Q: Which surface of the replicative helicase inhibitor G39P N-terminal domain-containing protein, from Bacillaceae, does this nanobody cover?

The target sequence is: MKYEKAFEIVDMLEELYAPKFKVTKRKLDVWIPALERMDYEKVKANVTEHALRYPYSPVISDIAAYEEEEDDFMEKVEQWKREAAAVPPEVKREFFQKFEELLRRWER

The starting nanobody is: QVQLQESGGGLVQAGGSLRLSCAASEHIDGIRRLGWFRQAPGKEREFVAAIYLSSGVTYYADSVKGRFTISRDNAKRTQYLQMSSLKPEDTAVYYCAAFVRGKNSLGPEYLSYWGQGTQVTVSS

Folding the sequences together gives this model.
């Protein structure tokens, strides 16, 4: 994702988990480059699901998700095995529908 | 209505310097961070620099790191981008932005204010 989108993810986490998610120079130096390598829409969905399930602030591995390409499939499988929050697409779809309803209320 | 206004853009030779200013028309409550972005013709908008209001933490795109400095003056409701060692690749319309906290949110909300943009042109 672009840096603008990476900052949106950090903003989401600060909003959802403050004061448990604090923005520091060291955190940005690690999180922003890491997020740049990830898929924005998938990470956003993972952050949303984590926030609905857990009260504690996530670490990077809890929300990490990468763009799916044919040559990247095995790498993605290994990433999901390492992440506690590896979420199947069908679960994300159901969550997304519920979350969008909440966002419509929130925007008013 | 809150308005952001950039100033200080213009034409400069490669290796030169400019300071961009961004002023808000009125006070904005709950600003989380301020930022600068740029867009060259035919390209997507890209991040340049950010500063967090409460901590003063700054972050820069790799392409501008060590050459650009973001700062703020809270008393004047103004942010600045000091640009030095300018390159032709820095030619773009530069936008300032202010990102505020959500008001009543169980999920993510991004409230952002954007300026109109100021042209920076770096000649070789």
């Amino acid at each position: 994702m672009k840096y603008e989108k990476a900052f949106e993810i950090v903003d989401m986490l600060e909003e959802l988990y403050a004061p448990k998610f604090k923005v520091t120079k060291r955190k940005l130096d690690v999180w922003i480059p890491a997020l740049e390598r990830m898929d924005y829409e998938k990470v956003k969905a993972n952050v949303t699901e984590h926030a609905l399930r857990y009260p504690y602030s996530p670490v990077i591995s809890d929300i990490a998700a990468y763009e799916e390409e044919e040559d990247d499939f095995m790498e993605k499988v290994e990433q999901w095995k390492r992440e506690a929050a590896a979420v199947p697409p069908e679960v994300k779809r159901e969550f997304f529908q519920k979350f969008e309803e909440l966002l419509r209320r929130w925007e008013r | 209505q809150v308005q952001l206004q950039e100033s200080g853009g213009g034409l400069v030779q490669a290796g030169g310097s400019l300071r961009l200013s961004c002023a808000a028309s009125e006070h904005i409550d709950g600003i989380r961070r301020l930022g600068w972005f740029r867009q060259a013709p035919g390209k997507e908008r890209e991040f340049v620099a950010a500063i967090y209001l409460s901590s003063g933490v700054t972050y820069y795109a790799d392409s501008v790191k060590g050459r650009f400095t973001i700062s703020r003056d809270n008393a004047k409701r103004t942010q600045y981008l000091q640009m030095s060692s300018l390159k032709p690749e820095d030619t773009a319309v530069y936008y300032c932005a202010a990102f505020v906290r959500g008001k009543n949110s169980l999920g993510p909300e991004y409230l952002s204010y954007w300026g109109q943009g100021t042209q920076v042109t770096v000649s070789s």

A: It covers a mostly helical face, with a hydrophobic patch formed by target Tyr3, Phe7, Val23, Leu28 and Ile32 beside an acidic strip of Glu4, Glu8, Asp11, Glu14 and Glu15. The binder's CDR2 and framework Phe47 lie over the patch, while Arg32 and Arg33 of CDR1 form salt bridges to the strip. Numbering is sequential along each chain, with no antibody scheme. All structures and binding outcomes here are computed, and none is measured.

Q: How does S55W/Y59M, in the binder's CDR2, compare with the starting design?

A: It is a large predicted loss, with no reliable pose. Ser55 has no stable contact to lose, but Tyr59 lies against target Phe7, Leu28, Asp29 and Ile32. A flexible methionine probably cannot replace that broad ring, though the tryptophan may also contribute.

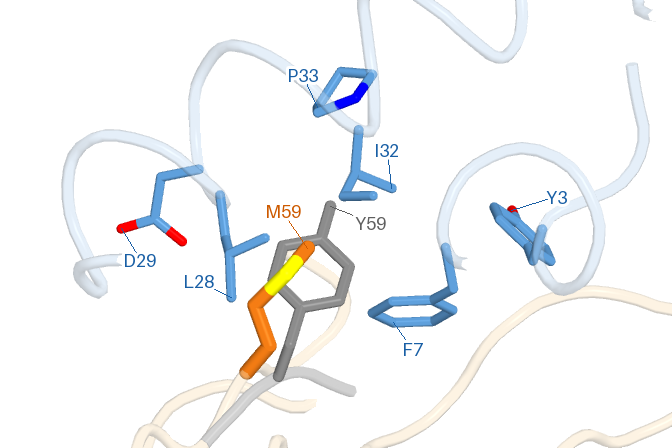
Y59M beside target Phe7, Leu28 and Ile32, with the old side chain gray, the new one orange and target residues blue. Only one of the repeated predictions is pictured each time, with dashes for its possible hydrogen bonds; the text follows the consensus of the predictions, so the two can differ.

Q: What about L106F/P108S, in CDR3?

A: The prediction is essentially unchanged, so the start remains the running best. Leu106 only grazes target Leu16, and phenylalanine finds no lasting partner. Serine at 108 brushes target Lys44, where proline had no regular contact.

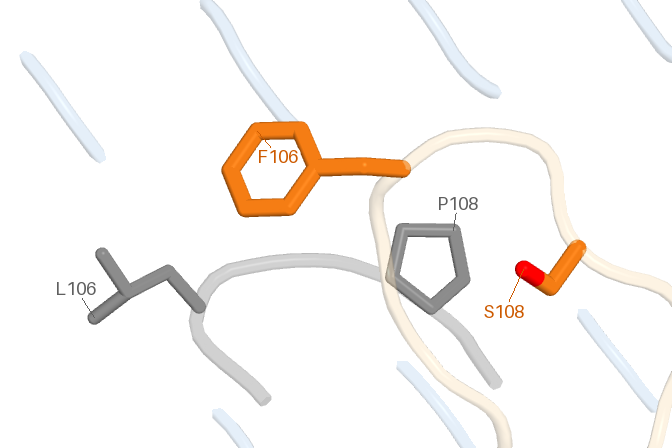
L106F/P108S, with no target residue close enough to draw.

Q: And R32Y/Y59V, in CDR1 and CDR2?

A: This mutant is far less likely to bind, by the model, and has no dependable placement. Tyrosine lacks the charge for Arg32's salt bridges to target Glu14 and Glu15, and valine is much shorter than Tyr59. Either could explain it.

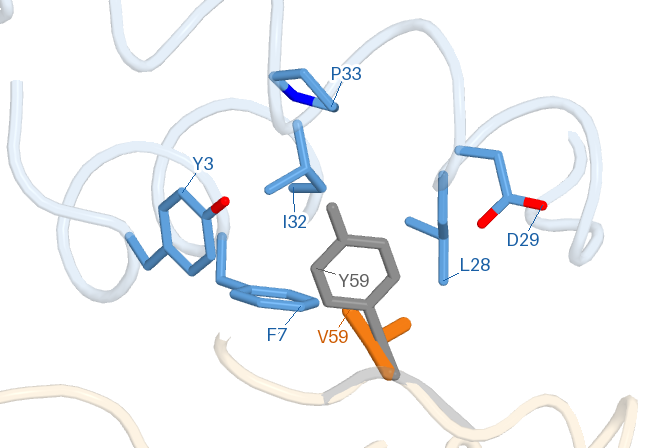
Y59V among target Phe7, Leu28 and Ile32.

Q: How does L53V/G102A, in CDR2 and CDR3, fare?

A: The modelled interface improves, making this the running best. Neither new side chain holds a target contact, and Gly102 only skimmed target Glu15. Elsewhere, binder Tyr52 gains packing against target Asp11, while binder Tyr110 loses its packing and backbone hydrogen bond with target Met12. These contacts do not readily explain the gain.

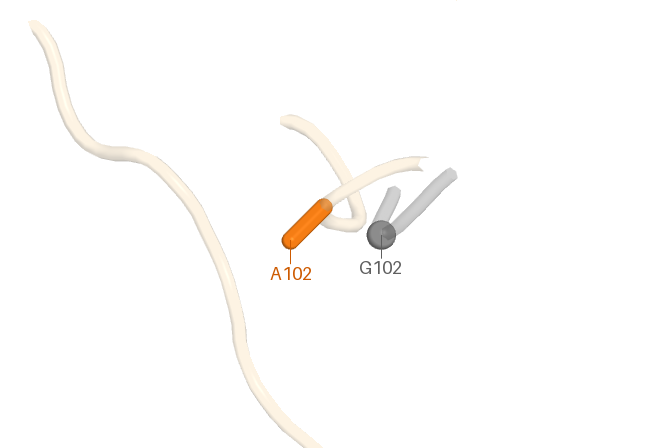
G102A, with no target residue close enough to draw.

Q: What happens with Y59S/R101F, in CDR2 and CDR3?

A: The predicted loss is large, and the model cannot settle on a pose. Serine is too small to span the patch under Tyr59, which now includes target Tyr3. Phenylalanine also cannot keep Arg101's salt bridge to target Glu15, so both swaps are suspects.

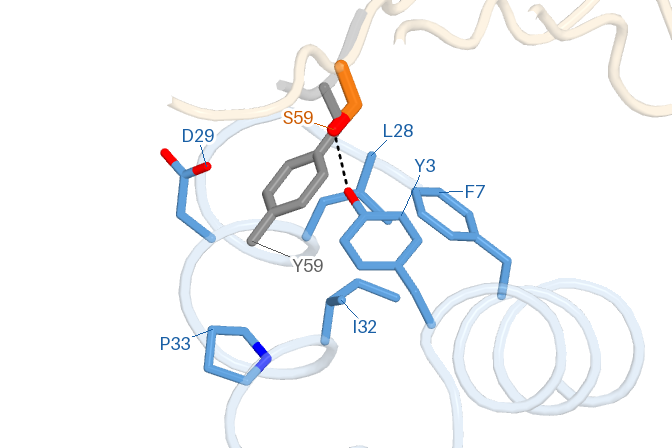
Y59S facing target Tyr3, Phe7, Leu28 and Ile32.

Q: What does S105A/Y110K do in CDR3?

A: It gives a better predicted binder and becomes the running best. Ala105 nestles against target Glu15 and Leu16, where serine had no lasting contact. Lys110 gives up tyrosine's packing on target Asp11 and just brushes Glu8, though its charge may suit this acidic strip.

Binder Arg32 regains its salt bridge to target Glu15 and binder Leu106 settles against target Leu16, while Tyr52, Arg101 and Pro108 each lose some packing. Neither swap can be credited alone.

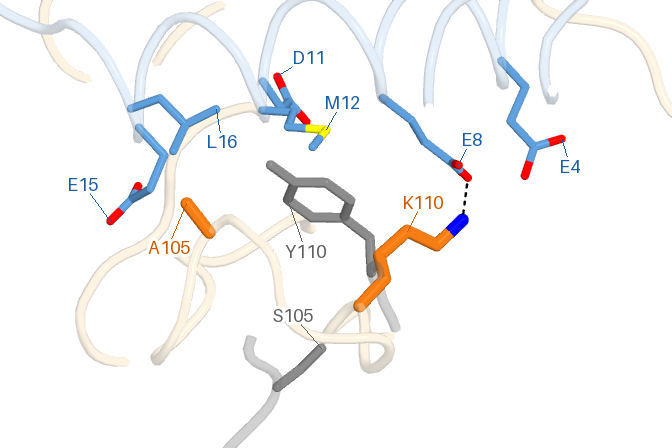
S105A/Y110K near target Glu8, Asp11, Glu15 and Leu16.

Q: How about S55R/V57A, in CDR2?

A: The modelled interface deteriorates sharply, and the binder sits differently. Val57 rests on target Thr24 and Lys25, whereas alanine holds neither. Arginine at 55 finds no partner, just like serine, so the lost valine packing is a plausible cause.

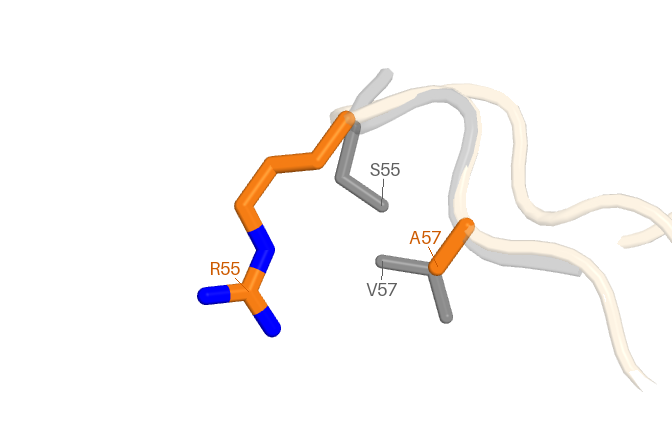
S55R/V57A, with no target residue close enough to draw.

Q: And R33M/V57Y, in CDR1 and CDR2?

A: That is a much poorer predicted binder, without a trustworthy pose. Arg33 both lies on target Phe7 and pairs with Asp11, and neutral methionine cannot form that salt bridge. Tyrosine may also be too bulky for Val57's place against target Thr24 and Lys25.

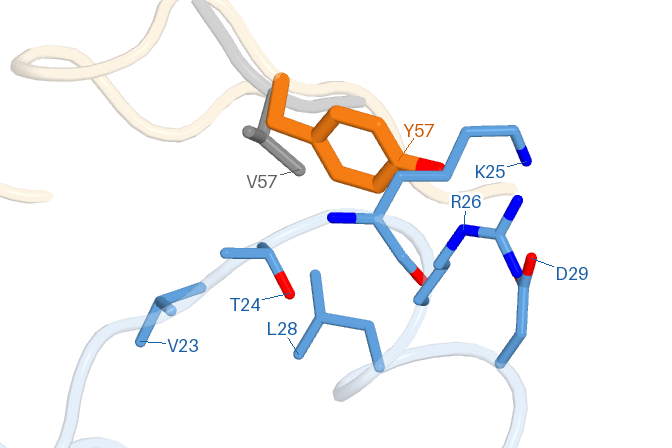
V57Y near target Thr24 and Lys25.

Q: What comes of A105S/K110Q, in CDR3?

A: A predicted loss follows. Restoring serine removes Ala105's packing on target Glu15 and Leu16, and binder Glu44 stops packing on target Lys2. Gln110 gains a hydrogen bond to target Asp11, but this apparently does not offset the lost packing or positive charge.

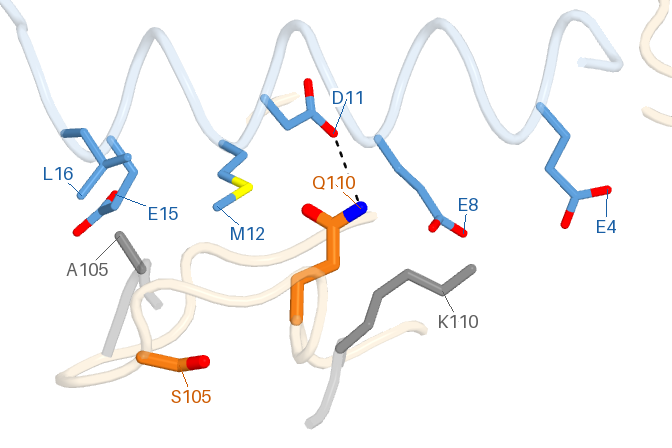
A105S/K110Q near target Glu8, Asp11, Glu15 and Leu16.

Q: Staying in CDR3, what about A102H/G107Y?

A: By the model, it is less likely to bind. Histidine only skims target Glu15, as alanine does, and Tyr107 adds no stable contact. The pose shifts, with binder Ala105 leaving target Glu15 and Leu16, and binder Leu106 leaving Leu16. The added bulk may disturb the loop.

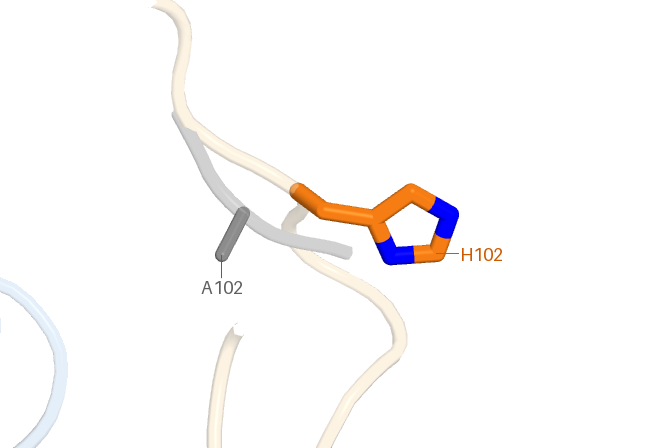
A102H, with no target residue close enough to draw.

Q: How does Y59G/K110A, in CDR2 and CDR3, compare?

A: It brings a steep predicted loss and no credible pose. Glycine leaves no side chain to cover the target's hydrophobic patch. Lys110 has only a glancing contact with target Glu8, so losing Tyr59 probably matters more.

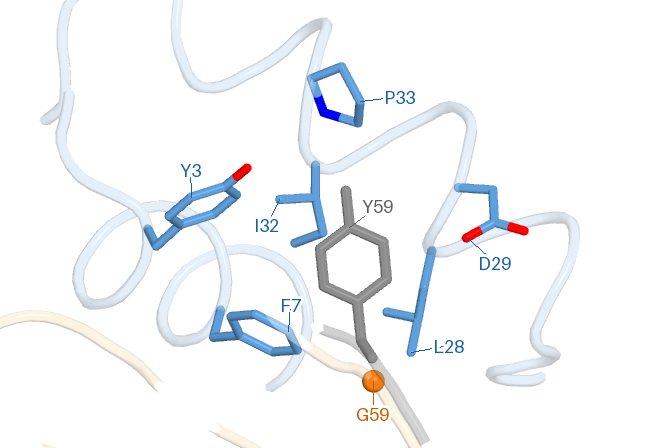
Y59G facing target Tyr3, Phe7, Leu28 and Ile32.

Q: And V57T/A105W, in CDR2 and CDR3?

A: The modelled interface deteriorates. Threonine, similar to valine in shape but more polar, keeps target Lys25 and loses Thr24. Tryptophan fails to take over alanine's place against target Glu15 and Leu16, perhaps for lack of room, and binder Leu106 also lets go of Leu16.

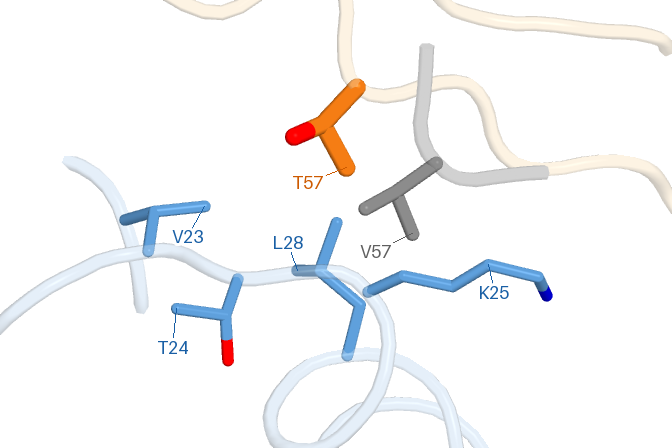
V57T beside target Thr24 and Lys25.

Q: What is predicted for Y52E/N104D, in CDR2 and CDR3?

A: It is a poorer predicted binder, in a different pose. Tyr52's packing on target Phe7, Val23 and Leu28 gives way to a glutamate near target Glu14, where like charges should repel. Asp104 loses asparagine's faint contact with target Trp106.

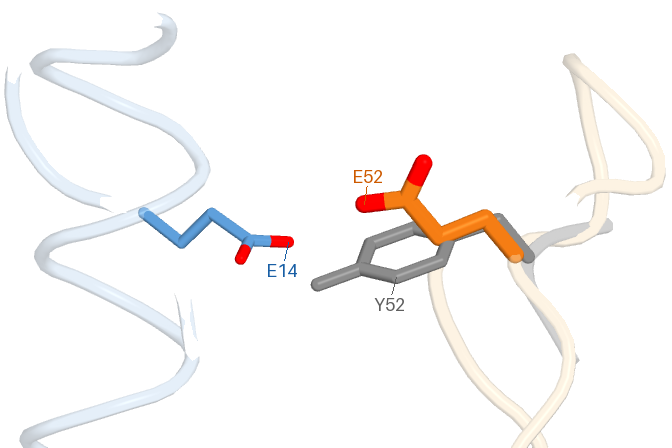
Y52E near target Glu14.

Q: What about Y52R/P108F, in the same loops?

A: Binding becomes far less likely in the model, which finds no convincing pose. Pro108 has no regular contact to lose, although replacing it could reshape CDR3. Arginine's charge might suit the acidic strip, but it seems a poor substitute for Tyr52's ring on the hydrophobic patch.

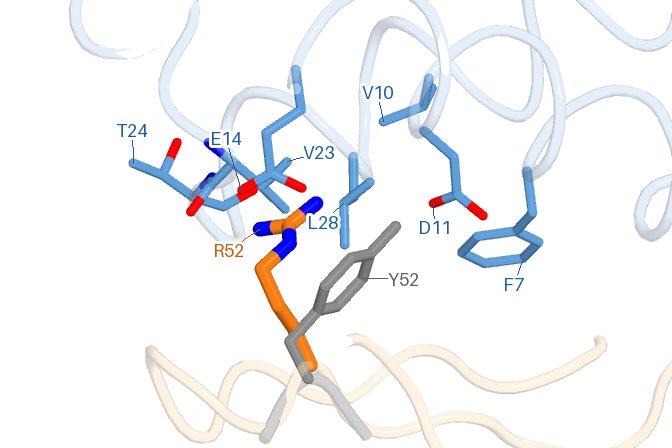
Y52R near target Phe7, Asp11, Val23 and Leu28.

Q: How does S55F/Y59E, in CDR2, turn out?

A: The result is a large predicted loss, with the placement unresolved. Glutamate would put a negative charge against the target's hydrophobic patch and near its Asp29, a likely mismatch. The effect of phenylalanine at the otherwise unengaged position 55 cannot be separated out.

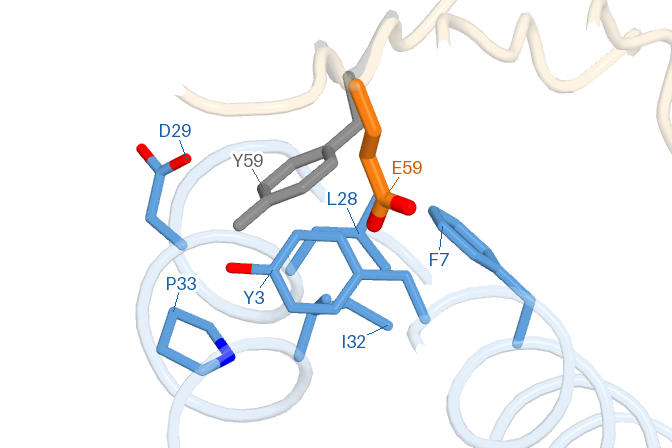
Y59E among target Phe7, Leu28, Asp29 and Ile32.

Q: And S55K/R101S, in CDR2 and CDR3?

A: The predicted binding is about level, so the running best stays, although this mutant adopts another pose. Lys55, like serine, has no stable partner. Ser101 hydrogen-bonds to target Glu15, which Arg101 by now only grazes, suggesting that this arginine is dispensable.

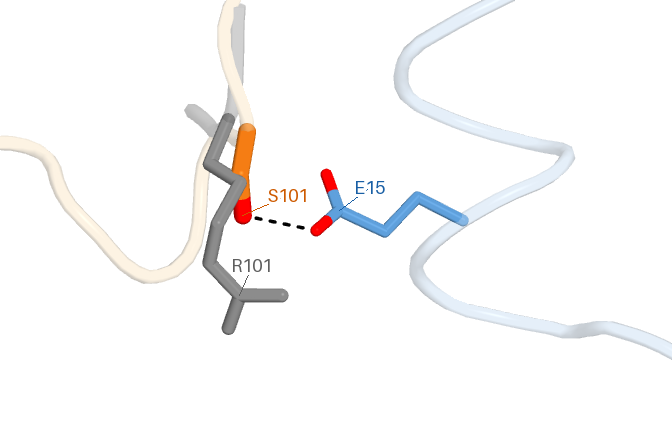
R101S beside target Glu15.

Q: What does Y52D/Y59W do in CDR2?

A: It makes a much poorer predicted binder, with a shifted pose. Asp52 keeps none of tyrosine's contacts. Trp59 lies on target Val23, Thr24 and Leu28, leaving Tyr3, Phe7, Asp29 and Ile32. The binder's arginines rearrange too: Arg32 trades its salt bridge to target Glu15 for one to Asp11, while Arg33 gains Glu14 and leaves Phe7. A bigger ring at 59 does not rescue this pair.

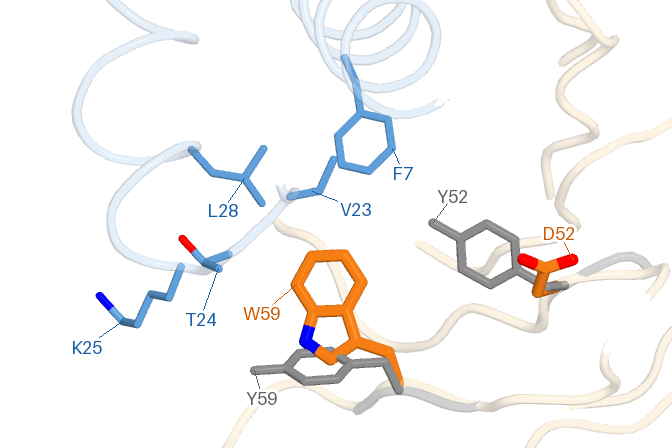
Y52D/Y59W near target Phe7, Val23, Thr24 and Leu28.

Q: How about R32K/Y59L, in CDR1 and CDR2?

A: The modelled interface deteriorates severely, leaving no reliable pose. Lysine keeps the charge that Arg32 offers target Glu14 and Glu15, and leucine is hydrophobic, but both lose a flat group and some reach. Shape probably matters at one or both sites.

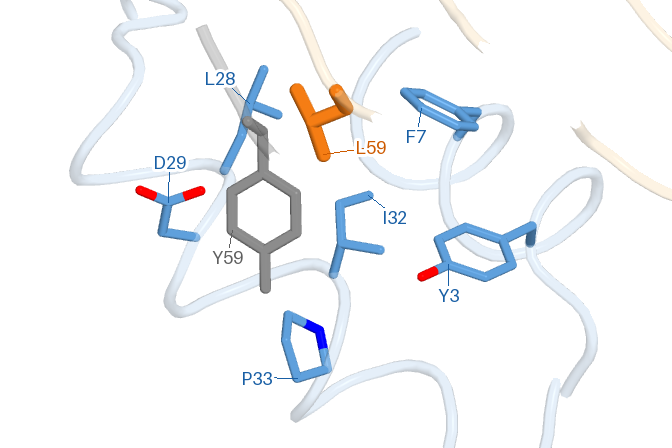
Y59L facing target Tyr3, Phe7, Leu28 and Ile32.

Q: What happens with I31L/L106S, in CDR1 and CDR3?

A: This is a predicted gain and becomes the running best. Position 31 has no lasting target contact before or after. Ser106 gives up leucine's packing on target Leu16 and Thr48, and binder Ala105 stops packing on Glu15 and Leu16. The backbones of binder Ala102 and Lys103 now hydrogen-bond to target Glu15. The smaller residue may let CDR3 resettle, but the swaps are not tested separately.

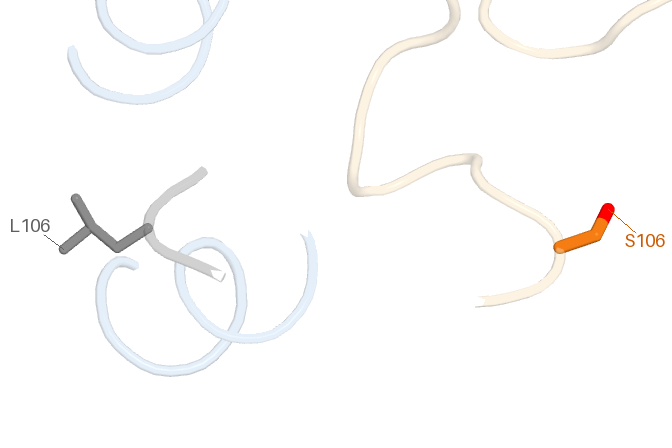
L106S, with no target residue close enough to draw.

Q: Which design is best overall?

A: That last mutant, carrying I31L/L53V/G102A/S105A/L106S/Y110K. It is a far better predicted binder than the start, with a confidently modelled interface.

Its sequence is: QVQLQESGGGLVQAGGSLRLSCAASEHIDGLRRLGWFRQAPGKEREFVAAIYVSSGVTYYADSVKGRFTISRDNAKRTQYLQMSSLKPEDTAVYYCAAFVRAKNASGPEKLSYWGQGTQVTVSS

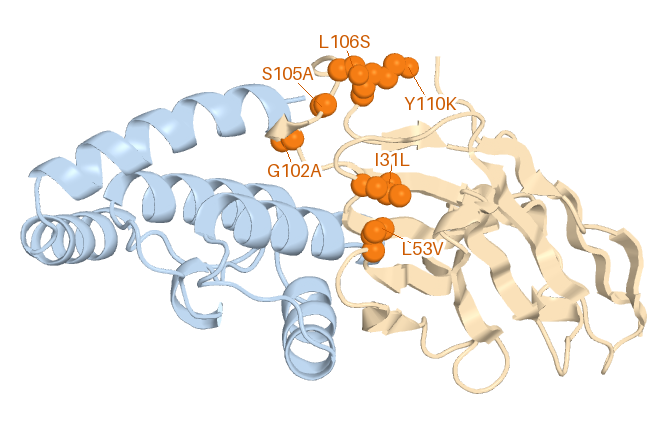
The final complex, with the target pale blue, the binder pale orange and side chains that differ from the start as orange spheres.

Q: What does this target want from a binder?

A: The predictions favor aromatic cover for the patch around target Phe7, supplied by binder Tyr52, Tyr59 and Phe47, with compact, hydrophobic Val57 against target Thr24 and Lys25. Every mutant replacing Tyr52, Val57 or Tyr59 is a predicted loss, though each carries a second swap.

They also favor charge pairing. Binder Arg32 meets target Glu14 and Glu15, Arg33 meets Asp11, and framework Arg45 and Glu44 meet target Glu4 and Lys2, respectively.

In CDR3, the favored design has small residues at 102, 105 and 106 and lysine at 110. Its backbone hydrogen-bonds to target Glu15 and Arg105, while binder Ala102 and Leu111 rest on target Trp106. The predictions argue against bulk at binder positions 102 and 105, charge at 52, and giving up the ring at 59.